The target is a cupin domain protein.

Target sequence: MPFKNLDDIEEIDILPKIKVKFIHSKNMTLAYWNIQTGATFPNHSHPHEQVATMLEGEFEFKVGDEKRIMKEGDVAIVPPNVTHSGIALTDCNIIDVFFPTREDYVKLTGKNKKKN

Starting binder sequence: SREEIRLFMRIYWAFFSGEGFDPADVHEAYLRIASREDEETLARYLQAFNRRLEAEGKTVSNLTAEELERVIEEAIEEVEN

Folding the sequences together gives this model.
């Protein structure tokens, strides 16, 4: 079924002050983040390329040696294996796109859930 | 307790540190701790942990076991003092 609605997607309390909805396709993972002020992500990396789009709020994001306060409409491209970290300066809504599919996140969305 | 906070911070580190960890098990462990601690308190410890990680130019992946434990203790002391 190629059509989905975010209202039907399970919201996961993944970390303190961080909620997320995942959509997994064959080749990609989309993460719809709902982040409360003060929530933080440690300096880390992964082999997946990541594109983060700010939908609402202000999020301080560091990618490699570059730091920026991201606001509505800003986009960050995180190449494979580049370190990044962040903290929400306000409540935020962010969409991340990962390529390839984040199999580690697939495990969080339940056993045997279908991908499209 | 401090032991629960240490465990929580190790779980947080495990979640981000590499592909070898089972994210479902890590997340389940988080939910158990979150039922006993308030979310704002946990966030303060994480903020302190991340500040120290950044100050030392470290990532979750390049901490030795000794460095991890030191950073955890320093974060706890920062929050509690």
């Amino acid at each position: 079924m190629p059509f989905k609605n975010l209202d039907d997607i399970e919201e996961i309390d993944i970390l303190p002050k961080i909620k997320v909805k995942f959509i997994h396709s064959k080749n990609m993972t989309l993460a719809y983040w709902n982040i409360q002020t003060g929530a933080t992500f440690p300096n880390h990396s992964h082999p997946h390329e990541q594109v983060a789009t700010m939908l609402e709020g202000e999020f301080e994001f560091k990618v490699g040696d570059e730091k920026r306060i991201m606001k509505e409409g800003d986009v960050a491209i995180v190449p494979p294996n580049v370190t990044h970290s962040g903290i929400a300066l306000t409540d935020c809504n962010i969409i991340d796109v990962f390529f390839p599919t984040r199999e580690d996140y697939v495990k969080l969305t339940g056993k045997n859930k279908k991908k499209n | 307790s401090r032991e629960e906070i240490r465990l929580f911070m190790r779980i947080y580190w495990a979640f981000f540190s590499g592909e070898g960890f089972d994210p479902a098990d890590v997340h389940e462990a988080y939910l158990r701790i979150a039922s006993r601690e308030d979310e704002e308190t946990l966030a303060r410890y994480l903020q302190a942990f991340n500040r120290r990680l950044e100050a030392e130019g470290k990532t979750v992946s390049n901490l030795t076991a000794e460095e991890l434990e030191r950073v955890i203790e320093e974060a706890i002391e920062e929050v509690e003092n």

All complexes here are computer models, and the binding outcomes drawn from them are predictions, not measurements.

## Candidate 1

What do P23V in the binder's helix 2 and V60K in a loop do?

Predicted affinity falls, so neither is kept. V23 trades proline's contacts with target D104 and K107 for I14 and Y105. K60 loses valine's hold on target P42 and H44, along with its backbone hydrogen bond to N43. Releasing this loop may be the cost, though neither substitution is tested alone.

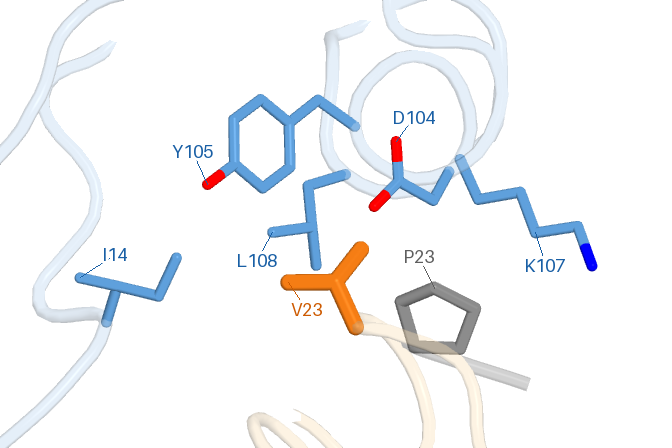
P23V near target I14, D104, Y105, K107 and L108, with the old side chain gray, the new one orange and target residues blue. The close-ups each come from a single predicted structure, whose polar contacts are dashed; the text follows the consensus of the predictions, so the two can differ.

## Candidate 2

How do H27N in helix 2 and S61N in the loop fare?

They are computed to be favorable and enter the running best. Histidine hydrogen-bonds to the target backbone at D13, whereas asparagine's amide also engages I14. N61 reaches target H44 and bonds to the S45 backbone, where serine had no lasting contact.

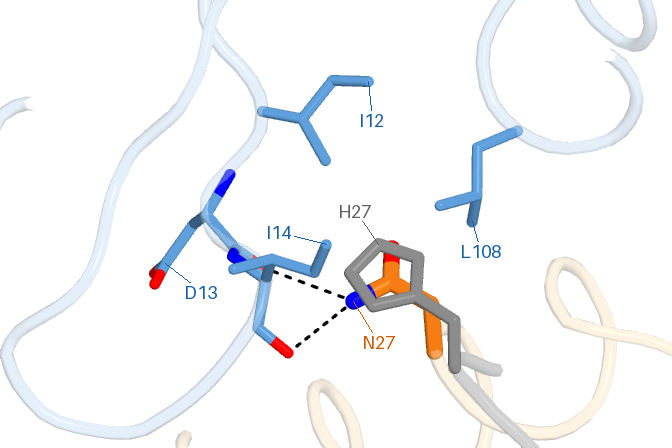
H27N beside target D13, I14 and L108.

## Candidate 3

What follows from A24V in helix 2 and T59S in the loop?

Predicted affinity rises, and both carry forward. Alanine only grazes target K107 and L108, while the larger valine rests against both and K111, plausibly filling spare room. S59 keeps target N43 but gives up T83.

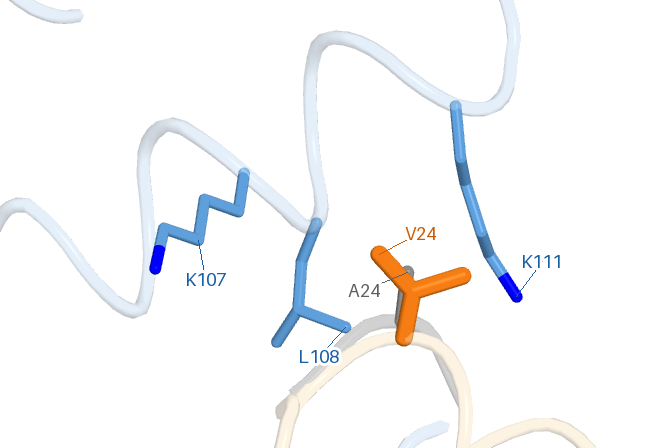
A24V with target K107, L108 and K111.

## Candidate 4

What happens with V24A and N27H in helix 2?

These reversions are predicted to impair binding and are dropped. A24 again only brushes the target, and H27 loses the hydrogen bonds to target K111 and the I14 backbone. This supports V24 and N27 as a pair without separating their contributions.

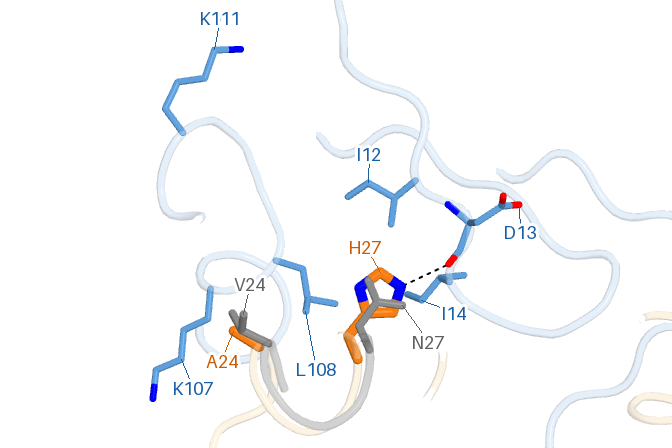
N27H and V24A near target D13, I14, K107, L108 and K111.

## Candidate 5

How does the binder respond to N27K and V60S?

Predicted affinity falls sharply, and the running best stands. The long lysine touches target I12 but forfeits asparagine's hydrogen bonds to D13, I14 and K111. In the loop, S60 keeps the backbone bond to target N43 yet loses valine's nonpolar contact with P42 and H44.

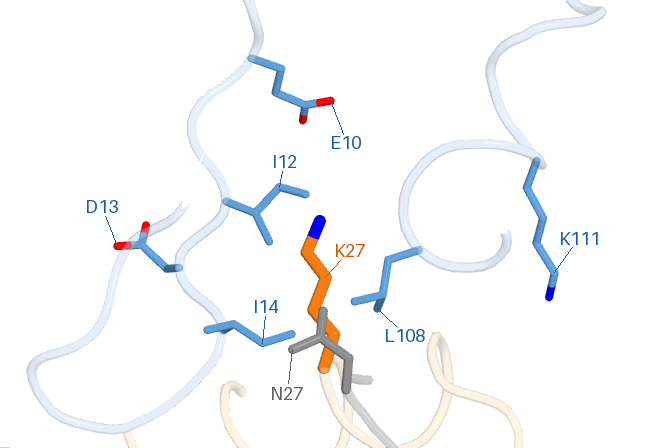
N27K among target I12, D13, I14 and K111.

## Candidate 6

What about F8Y in helix 1 with N61Y in the loop?

The pair is computed to be strongly unfavorable and is rejected. Y8 still lies against target P16, while Y61 keeps the bond to the target's S45 backbone and adds packing with H44 and S45. These contacts do not explain the drop.

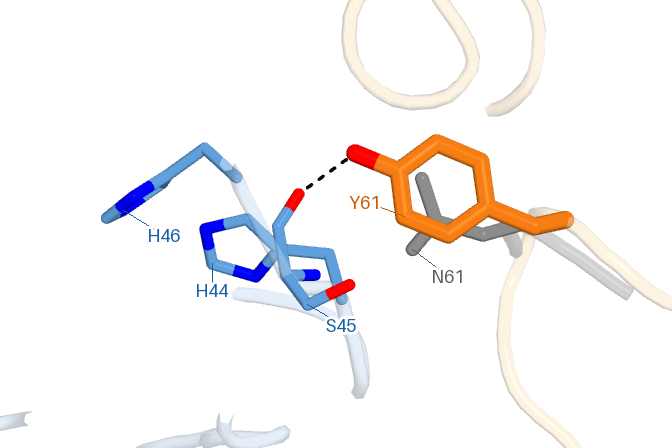
N61Y beside target H44, S45 and H46.

## Candidate 7

What is the effect of E40D and A43V in helix 3?

They are predicted to improve binding and join the running best. The shorter D40 preserves the salt bridge to target K17. V43 settles against target P16, K17 and G38, which alanine scarcely reaches, so a snugger fit is a likely reason.

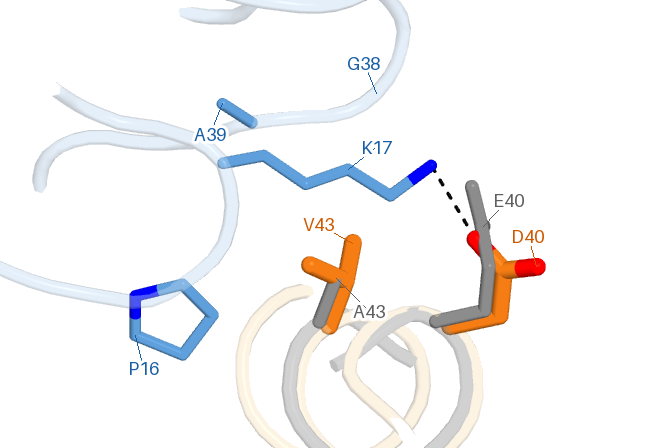
A43V and E40D with target P16, K17 and G38.

## Candidate 8

Where do E28K in helix 2 and L46R in helix 3 lead?

They are predicted to be very harmful and are discarded. Arginine replaces leucine's nonpolar contact at target P16 with hydrogen bonds to its backbone and to T40. Meanwhile, binder Y12 and E39 lose their bonds to the target backbone, suggesting that the bulky, charged newcomer disturbs its neighbors. K28 loses a faint contact with target K111 and may repel it.

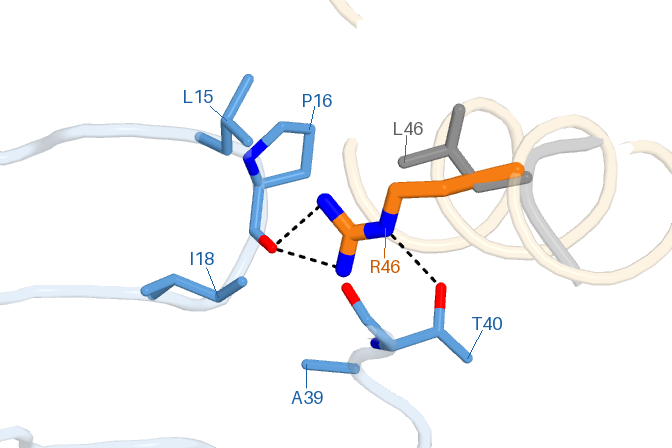
L46R near target P16, A39 and T40.

## Candidate 9

What comes of F16Q in helix 1 and N61T in the loop?

Predicted affinity falls, so both are set aside. Phenylalanine spans target L15, F41, P42 and H44, but polar glutamine retains only H44. Since T61 preserves the bond to the target's S45 backbone, lost hydrophobic contact seems the likelier cause.

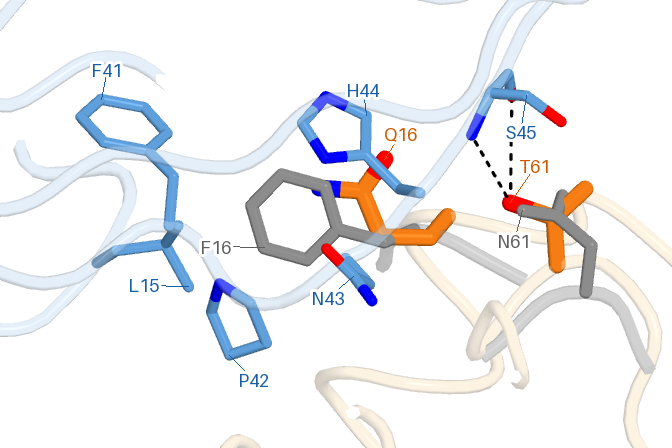
F16Q and N61T with target L15, F41, P42, H44 and S45.

## Candidate 10

How do L46T and N50D in helix 3 fare with V71I in helix 4?

The trio is predicted to be helpful and carries forward. T46 exchanges leucine's contact with target P16 for a hydrogen bond to T40, and binder Y12 also gains a bond to that side chain. D50 keeps asparagine's contacts with target T40 and P42, while I71 stays off the interface. The richer polar network around T40 may explain the gain.

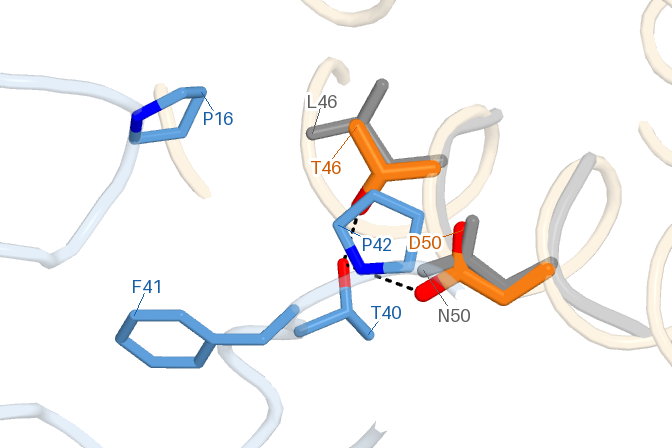
N50D and L46T near target P16, T40 and P42.

## Candidate 11

What do A14S in helix 1 and T46L in helix 3 bring?

They are computed to be unfavorable and are not adopted. Leucine regains target P16, but positions 46 and 12 of the binder both lose their bonds to the target's T40 side chain. This again points to that network, although S14, which like alanine makes no stable target contact, could affect its own helix.

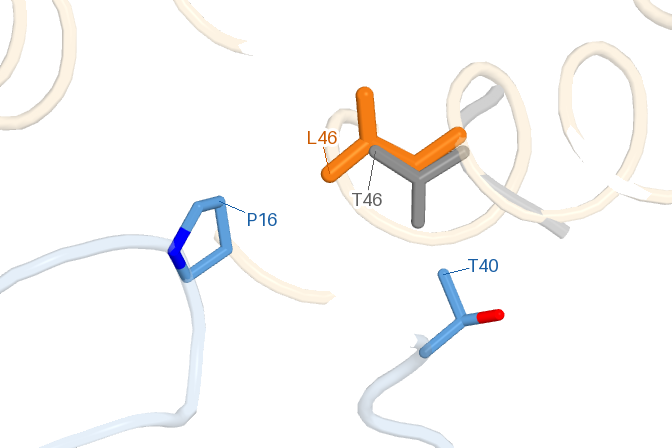
T46L with target P16 and T40.

## Candidate 12

What results from V26A in helix 2 and E39D in helix 3?

Predicted affinity is about unchanged, and the running best stays. Position 26 has no persistent target contact either way. The shorter D39 remains against target P16 and K17 but loses the hydrogen bond to the K17 backbone, which may therefore be dispensable.

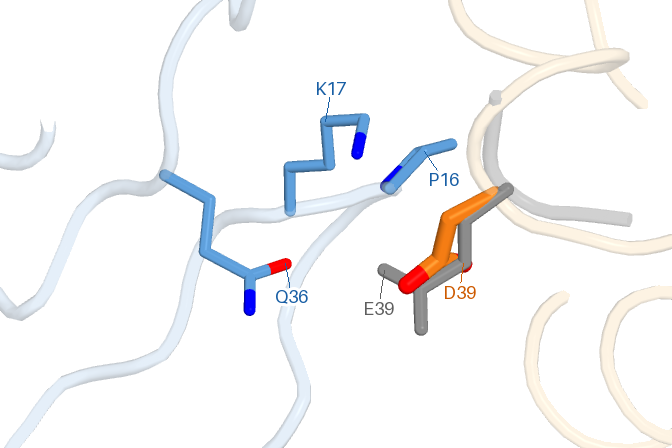
E39D near target P16, K17 and Q36.

## Candidate 13

What happens when Y12W and F16Y in helix 1 accompany E39F in helix 3?

They are predicted to impair binding greatly, and none is kept. W12 still meets target L15 and P42 but, lacking tyrosine's hydroxyl, loses the bonds to T40. Y16 keeps phenylalanine's partners, and F39 loses the bond to the target's K17 backbone. Candidate 12 tolerates that last loss, making W12 a plausible culprit, though added bulk at the other sites could matter.

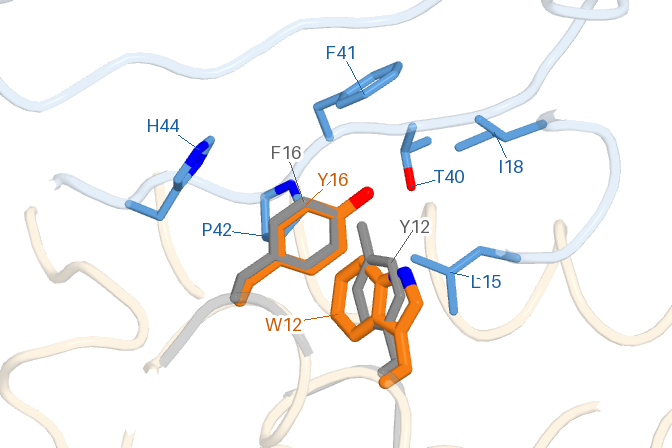
F16Y and Y12W among target L15, T40, F41, P42 and H44.

## Candidate 14

How do Y30V in helix 2 and E54L in helix 3 turn out?

They are predicted to be harmful and are dropped. Tyrosine's ring covers target I14, L15 and P16, whereas the smaller valine reaches only L15. L54 touches target N43 but cannot keep glutamate's salt bridge to K62. Either loss could account for the result.

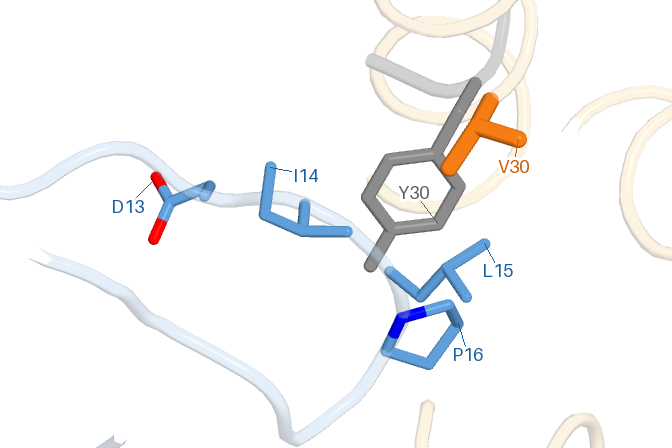
Y30V beside target I14, L15 and P16.

## Candidate 15

What does E39D do alongside E74Q in helix 4?

The pair is predicted to be harmless but brings no clear gain, so the running best stands. D39 again keeps target P16 and K17 without the backbone bond, and position 74 stays out of contact. This reinforces the inference that the bond contributes little.

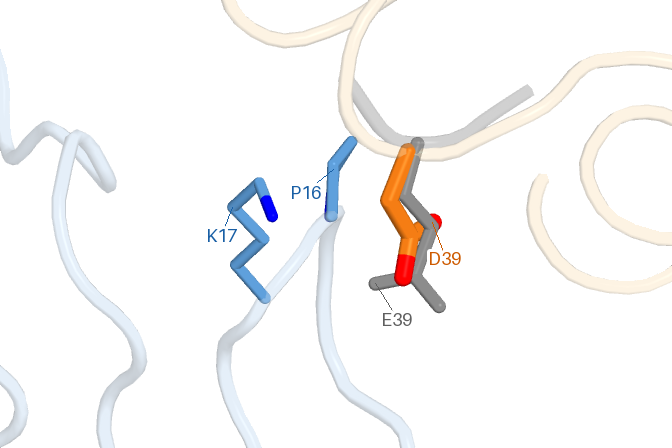
E39D with target P16 and K17.

## Candidate 16

What about F16Y in helix 1, L31R in helix 2 and N61E in the loop?

Predicted affinity falls, and all are rejected. Y16 retains phenylalanine's contacts, R31 loses only a glancing touch on target K111, and E61 gains contact with target H44 and S45. The contacts offer no clear explanation, though burying Y16's hydroxyl could carry a cost.

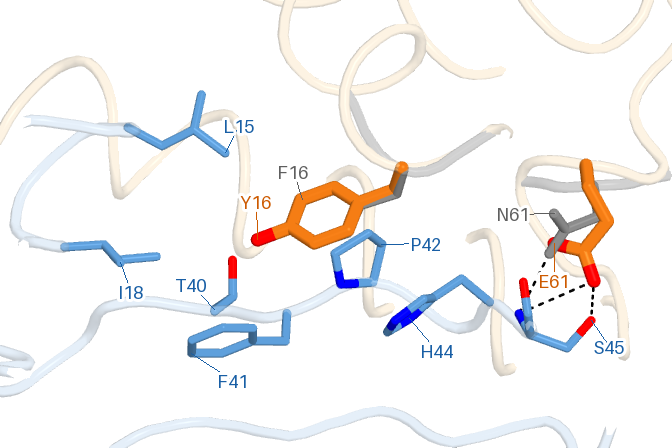
F16Y and N61E near target L15, F41, P42, H44 and S45.

## Candidate 17

What is the effect of F8V in helix 1 and L53P in helix 3?

They are computed to be unfavorable and are not kept. V8 hardly reaches target P16, where phenylalanine sat closely, and P53 loses leucine's contact with target N43. Proline may also distort the helix, consistent with binder E54 losing its salt bridge to target K62 and binder K58 its backbone bond to N43.

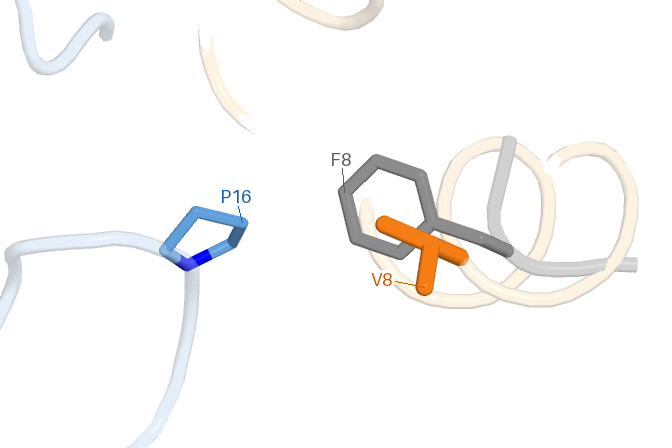
F8V beside target P16.

## What this target wants

The overall best is candidate 10, with predicted binding far better than at the start. It carries A24V, H27N, E40D, A43V, L46T, N50D, T59S, S61N and V71I.

Final binder sequence: SREEIRLFMRIYWAFFSGEGFDPVDVNEAYLRIASREDEDTLVRYTQAFDRRLEAEGKSVNNLTAEELERIIEEAIEEVEN

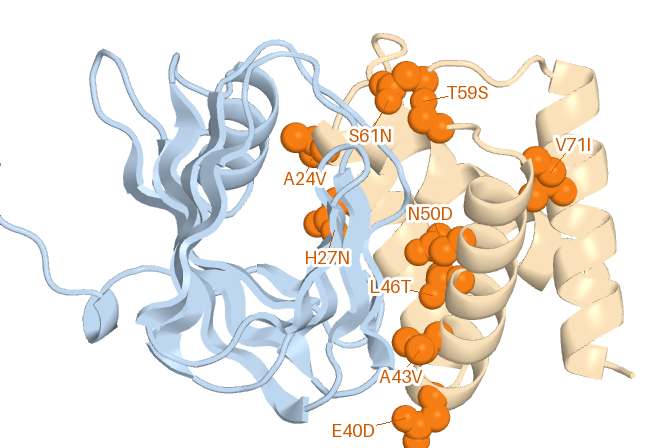
The final complex, with the target pale blue, the binder pale orange and side chains that differ from the start as orange spheres.

Because substitutions come in groups, preferences at single positions remain inferences. The predictions favor aromatic binder residues F8, Y12, F15, F16 and Y30 over the target's hydrophobic I14, L15, P16, F41 and P42. They also favor compact valines: at binder position 24 against target K107 and K111, at 43 against P16, K17 and G38, and at 60 against P42 and H44.

Around this core, the models prefer well-placed polar groups. Binder N27 bonds to the target backbone at D13 and I14, and binder N61 does so at S45. The binder's Y12, T46 and D50 converge on target T40, while its acidic D40 and E54 pair with target K17 and K62. Binder position 39 accepts either acid.

The predictions argue against long, positively charged side chains at binder positions 27, 46 and 60, removing the rings at 8, 16 and 30, and proline within helix 3. Even aromatic swaps at 8, 12 and 16 appear only in candidates with lower predicted affinity, so preserving the packing partners is not always enough.